Student: The target is competence damage-inducible protein A from Gammaproteobacteria: MKTDLTAQTLQLSKTLGTLLANAGERVTFAESCTGGSLAQAVTEIPGSSGWFDLGLVTYSNAMKQSLLGVSKGLLERHGAVSESVVVAMARGALAASGATLAAATSGIAGPDGGTDQKPVGTVCFAWGAAGDLRSSTQLFNGDRGEVRVQATNYALRVLLDYLQQKYRSTTV

The starting binder is a nanobody, numbered sequentially along its chain: QLQLVESGGGLVQAGGSMRLSCAASGSVSLDNMGWHRQAPGKQRELVAAIFGILTIYDDSVKGRFTISRDNTKNTVYLQMNSLKVEDTAVYYCARFDFLEPFPTYWGQGTQVTVSS

Where do they meet?

Tutor: The binder's CDR loops cover two helical stretches of the target, Gln8 to Ala23 and Leu160 to Tyr167, and the following loop at Ser169. All structures and binding effects here are computed, not measured.

Student: Binder Phe51, in CDR2, rests against target Leu19, Leu163, Gln164 and Tyr167. What does Phe51 to Gln do?

Tutor: It is predicted to be very harmful. No reliable pose emerges, probably because a polar amide suits this largely hydrophobic patch poorly.

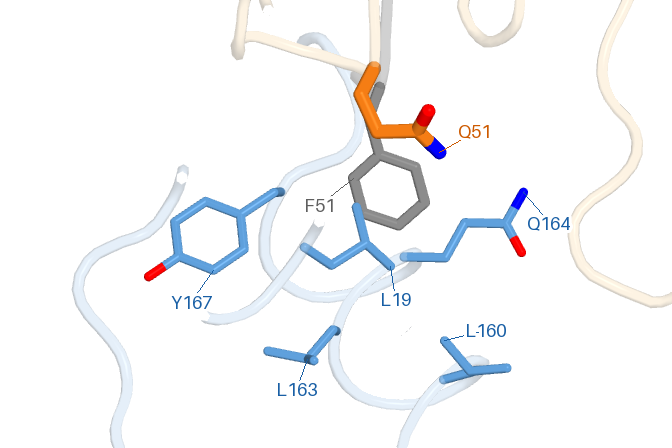
Phe51 to Gln, old side chain gray and new orange, with target Leu19, Leu160, Leu163, Gln164 and Tyr167 in blue. Each close-up shows one of several predicted models, with close polar atoms joined by dashes; the text goes by what most predictions agree on, which may be fewer bonds.

Student: And Phe51 to Tyr, against the same patch?

Tutor: The prediction is harmful, with an uncertain pose. The added hydroxyl may be awkward to bury.

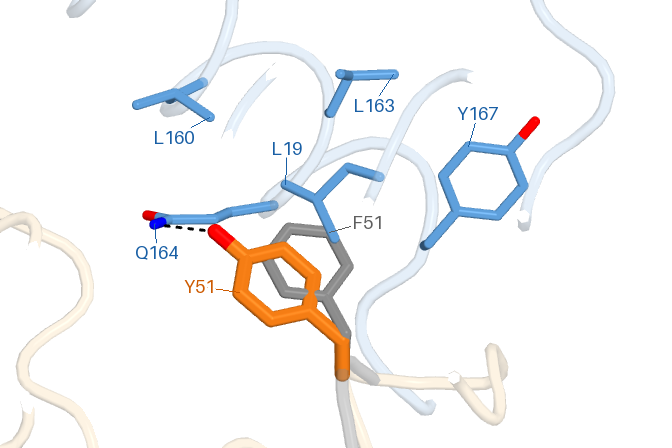
Phe51 to Tyr beside target Leu19, Leu163, Gln164 and Tyr167.

Student: Binder Ile53 touches target Tyr167 and Ser169, and its backbone hydrogen-bonds to Tyr167's. Binder Glu100 has no steady partner. What about Ile53 to Gly with Glu100 to Ser?

Tutor: Together they are predicted to be very harmful, leaving no dependable pose. Glycine may lose packing and loosen the loop, but either substitution could be responsible.

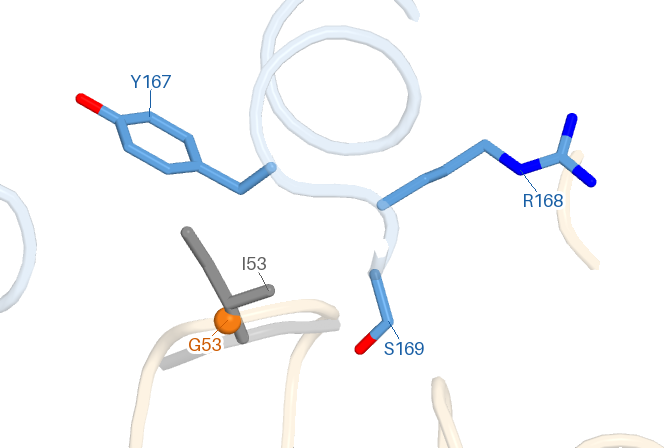
Ile53 to Gly near target Tyr167, Arg168 and Ser169.

Student: Back at the patch around target Leu19, how does Phe51 to Leu fare?

Tutor: This mutant is predicted to be harmful. Leucine keeps only the Leu19 contact, suggesting that hydrophobicity alone is insufficient.

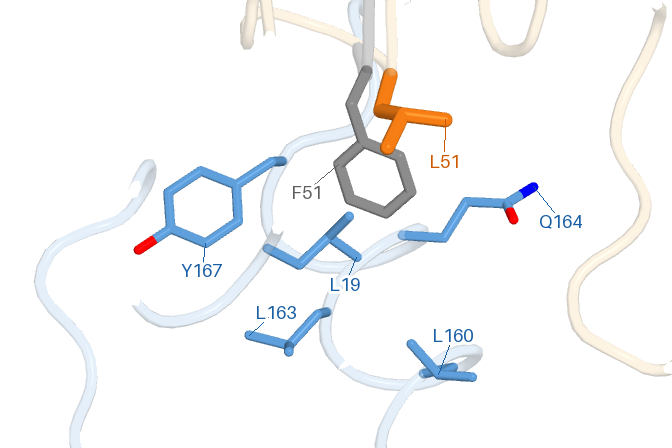
Phe51 to Leu with target Leu19, Leu163, Gln164 and Tyr167.

Student: Binder Asn32, in CDR1, grazes target Gln164. What about Asn32 to Asp?

Tutor: It is predicted to be very harmful, and the binder finds no clear placement. So faint a contact explains little, though a charge may be costly here.

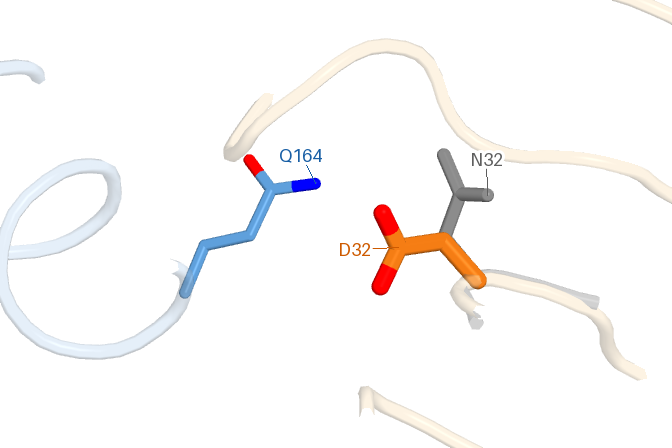
Asn32 to Asp, overlaid on the earlier pose, near target Gln164.

Student: Binder Leu54 touches target Ala23 and, like Ile53, Tyr167. What of Ile53 to Asn with Leu54 to Val?

Tutor: The pair is predicted to be very harmful. The pose becomes unreliable, perhaps because both reduce hydrophobic cover for Tyr167.

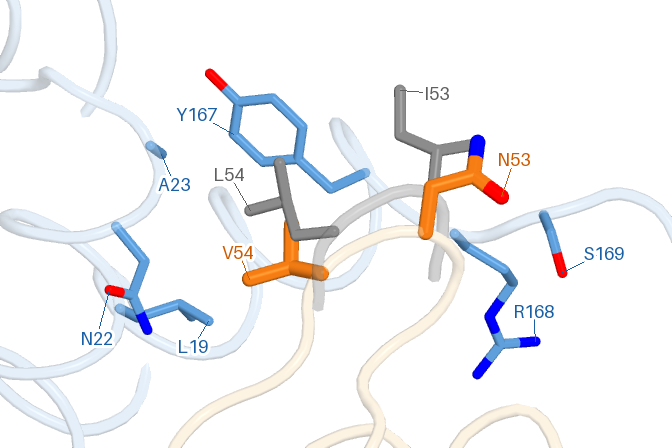
Ile53 to Asn and Leu54 to Val near target Ala23, Tyr167 and Ser169.

Student: And Leu54 to Val alone?

Tutor: It is predicted to be harmful, but less so, implicating Asn53 in the pair's larger loss. Valine touches target Asn22, Ala23 and Tyr167, while binder Phe51 loses target Leu163 and Tyr167. The shorter side chain may shift the loop.

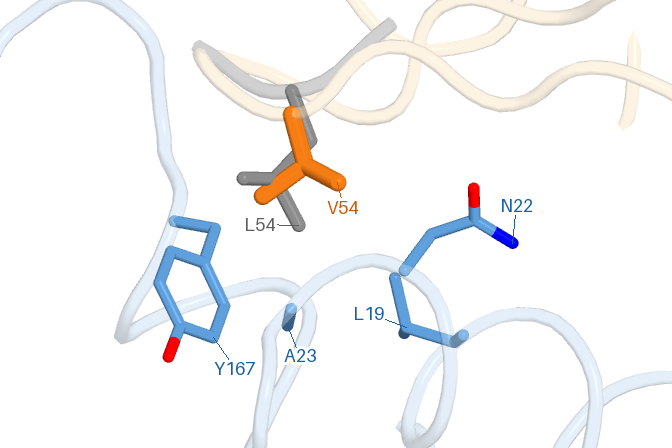
Leu54 to Val beside target Asn22, Ala23 and Tyr167.

Student: Binder Ile56 lies against target Thr18 and Asn22. What does Ile56 to Gln do?

Tutor: The prediction is very harmful, with no settled pose. A longer, polar side chain may fit badly against this helix.

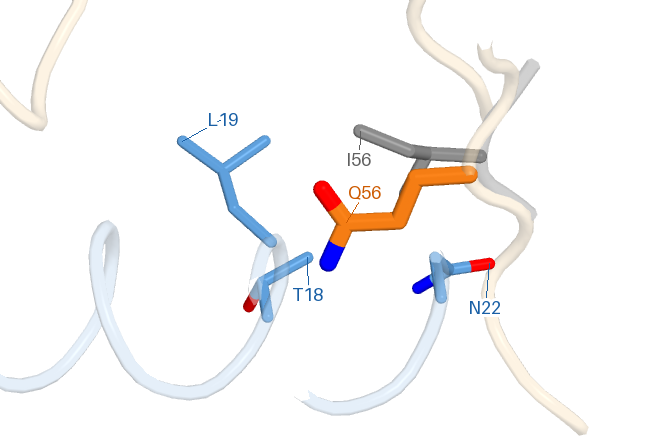
Ile56 to Gln, overlaid on the earlier pose, near target Thr18, Leu19 and Asn22.

Student: What about Ile56 to Tyr with Phe98 to Asn? That CDR3 phenylalanine contacts target Leu19 and Leu160.

Tutor: This mutant is predicted to be very harmful and lacks a trustworthy pose. Crowding at 56 or lost hydrophobic contact at 98 could explain it.

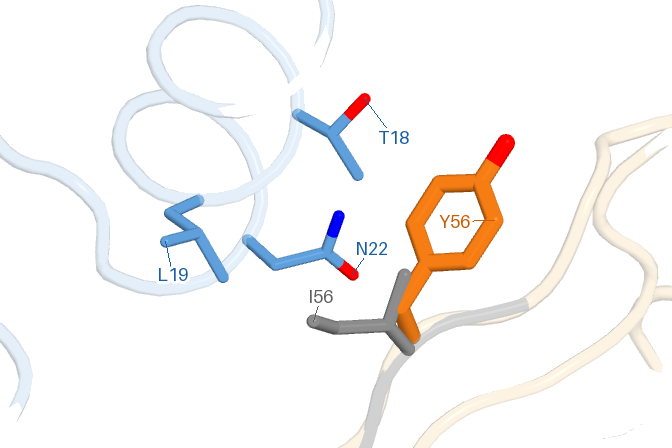
Ile56 to Tyr, overlaid on the earlier pose, near target Thr18, Leu19 and Asn22.

Student: The running best is still the start, with Phe51 against target Leu19, Leu163, Gln164 and Tyr167. What about Phe51 to Ile?

Tutor: It is predicted to be helpful and becomes the running best. Isoleucine touches only Leu19 and Gln164, but binder Leu54 gains target Leu19, and the backbones of binder Thr55 and Phe98 hydrogen-bond to target Asn22 and Arg157, respectively. Its branching near the backbone, which leucine lacks, may seat the loops better.

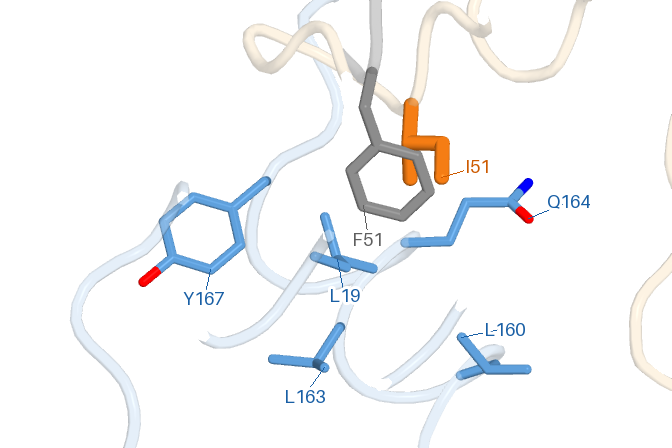
Phe51 to Ile among target Leu19, Leu163, Gln164 and Tyr167.

Student: Binder Leu54 now touches target Leu19, Ala23 and Tyr167, and binder Phe98 meets target Thr15, Leu160, Asp161 and Gln164. What of Leu54 to Lys with Phe98 to Ser?

Tutor: They are predicted to be very harmful. No convincing pose remains, plausibly because two hydrophobic side chains are lost, though their effects cannot be separated.

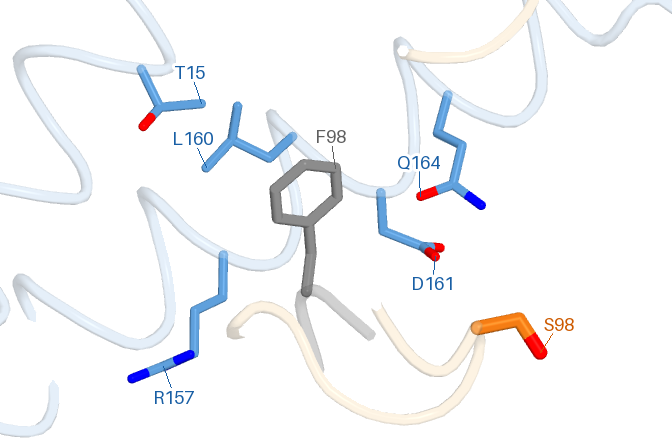
Phe98 to Ser, overlaid on the earlier pose, near target Thr15, Arg157 and Leu160.

Student: Binder Asn32 now rests on target Gln164, and binder Ile56 on target Thr18 and Leu19. How about Asn32 to Gly with Ile56 to Ala?

Tutor: The pair is predicted to be helpful, and both join Ile51 in the running best. Gly32 only brushes Gln164, while Ala56 touches target Thr18, Leu19 and Asn22. Binder Leu46 gains target Thr15 and Thr18, the backbone bond to Asn22 passes from binder Thr55 to Tyr57, and binder Leu99 loses target Val158. Smaller side chains may allow a closer approach, but neither earns separate credit.

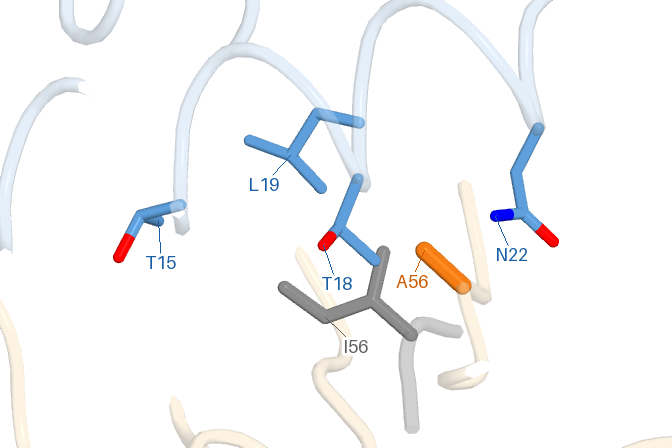
Ile56 to Ala facing target Thr15, Thr18, Leu19 and Asn22.

Student: What about Leu54 to Phe, where leucine meets target Leu19, Ala23 and Tyr167?

Tutor: It is predicted to be harmless, ranking about level, so Leu54 stays. The ring keeps those partners and adds target Asn22. Gains elsewhere, including binder Asp31 bonding to target Gln164, may offset losses such as binder Leu46 leaving target Thr15 and Thr18.

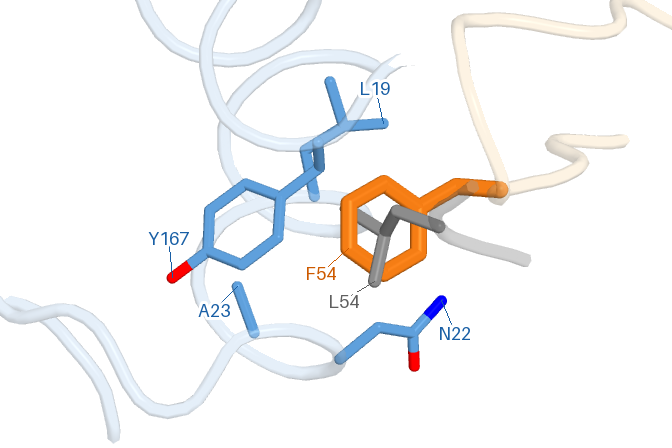
Leu54 to Phe with target Leu19, Asn22, Ala23 and Tyr167.

Student: In the running best, Asp31 only skims target Gln164 and Arg168. What does Asp31 to Leu do?

Tutor: It is predicted to be very harmful. Leucine skims the same residues, and the bond to target Asn22 returns from binder Tyr57 to Thr55. These contacts do not explain so large a loss.

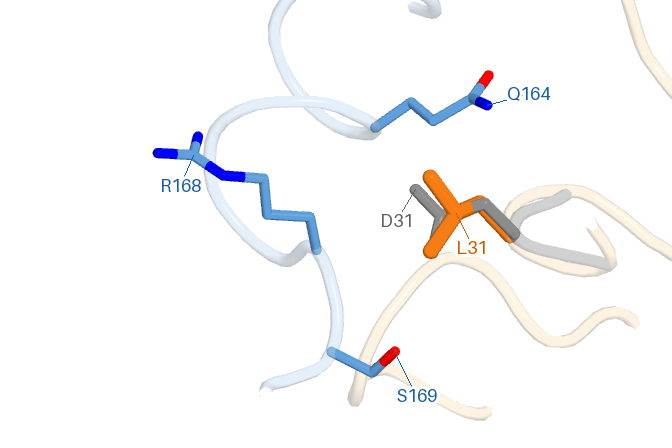
Asp31 to Leu near target Gln164, Arg168 and Ser169.

Student: Binder Ala56 touches target Thr18, Leu19 and Asn22, and binder Pro101 has a backbone hydrogen bond to target Gln8. What about Ala56 to Ile with Pro101 to Asp?

Tutor: The prediction is very harmful, with the pose in doubt. Renewed bulk at 56 or loss of proline's rigidity might be responsible.

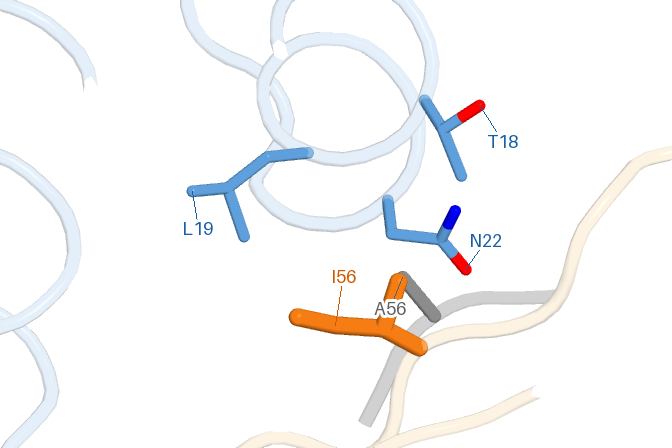
Ala56 to Ile beside target Thr18, Leu19 and Asn22.

Student: And Ile51 to Ser, where isoleucine contacts target Leu19 and Gln164?

Tutor: Serine is predicted to be very harmful and gives no reliable pose. As with glutamine, the likely cause is lost hydrophobic packing.

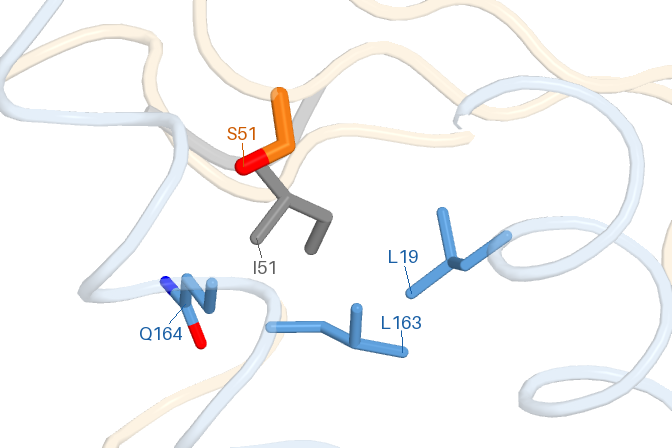
Ile51 to Ser near target Leu19, Leu163 and Gln164.

Student: What of Asp31 to Ser with Ile53 to Met? Aspartate grazes target Gln164 and Arg168, while isoleucine holds target Tyr167 and Ser169.

Tutor: This mutant is predicted to be very harmful. Ser31 has no steady contact, and Met53 lies on target Thr170 and Thr171, without the Tyr167 backbone bond. That shift may matter, but so may losing Asp31.

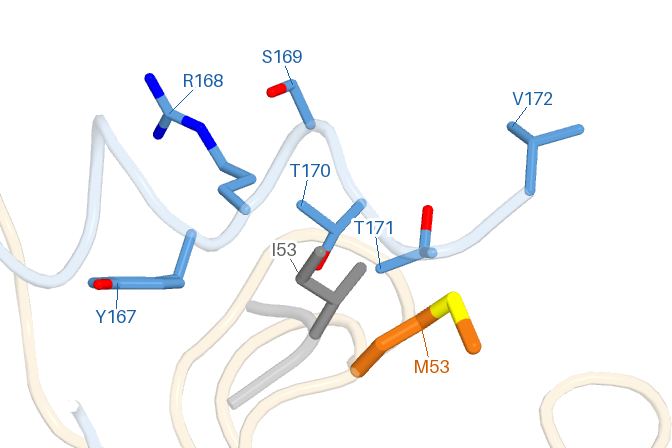
Ile53 to Met along target Tyr167, Ser169, Thr170 and Thr171.

Student: Binder Thr104, in CDR3, makes no lasting target contact. What does Thr104 to Phe do?

Tutor: It is predicted to be helpful and enters the running best. The ring lies on target Gln11 and Leu12, binder Phe98 also reaches Leu12, and binder Asp58 gains a salt bridge with target Lys14. Phenylalanine probably covers surface that threonine cannot reach.

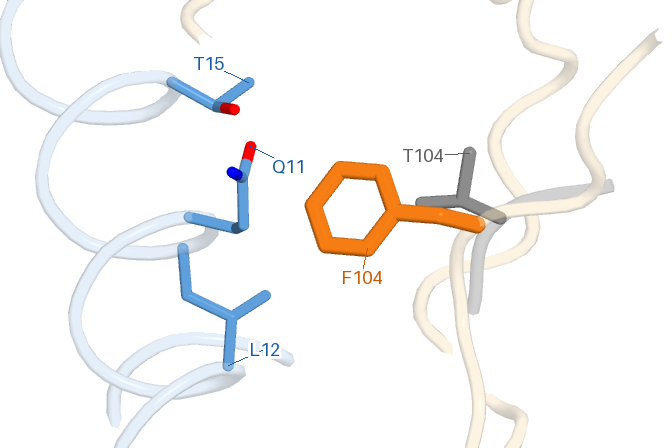
Thr104 to Phe beside target Gln11, Leu12 and Thr15.

Student: Which design is best overall?

Tutor: The one combining Asn32 to Gly, Phe51 to Ile, Ile56 to Ala and Thr104 to Phe. It is predicted to be far better than the start, with a confidently modelled interface: QLQLVESGGGLVQAGGSMRLSCAASGSVSLDGMGWHRQAPGKQRELVAAIIGILTAYDDSVKGRFTISRDNTKNTVYLQMNSLKVEDTAVYYCARFDFLEPFPFYWGQGTQVTVSS

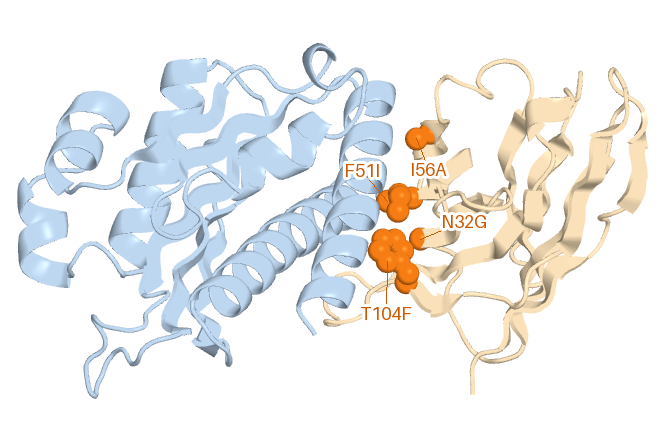
The final complex, target pale blue and binder pale orange, with side chains that differ from the start as orange spheres.

Student: So what does this target want from a binder?

Tutor: The predictions favor well-fitted hydrophobic side chains in CDR2: isoleucine at 51 against target Leu19 and Gln164, isoleucine at 53 with its backbone paired to target Tyr167, and leucine or phenylalanine at 54 by target Ala23. Small residues at binder positions 32 and 56 are favored as a pair.

In CDR3, they favor Phe104 on target Gln11 and Leu12. The best design also keeps Phe98 against target Leu12 and Leu160, Pro101 bonded to target Gln8, and backbone bonds to target Arg157, although positions 98 and 101 are never changed alone.

The predictions argue against polar residues, tyrosine or leucine at binder position 51, valine at 54, glutamine at 56 and aspartate at 32. They also favor keeping binder Asp31, however slight its contacts look.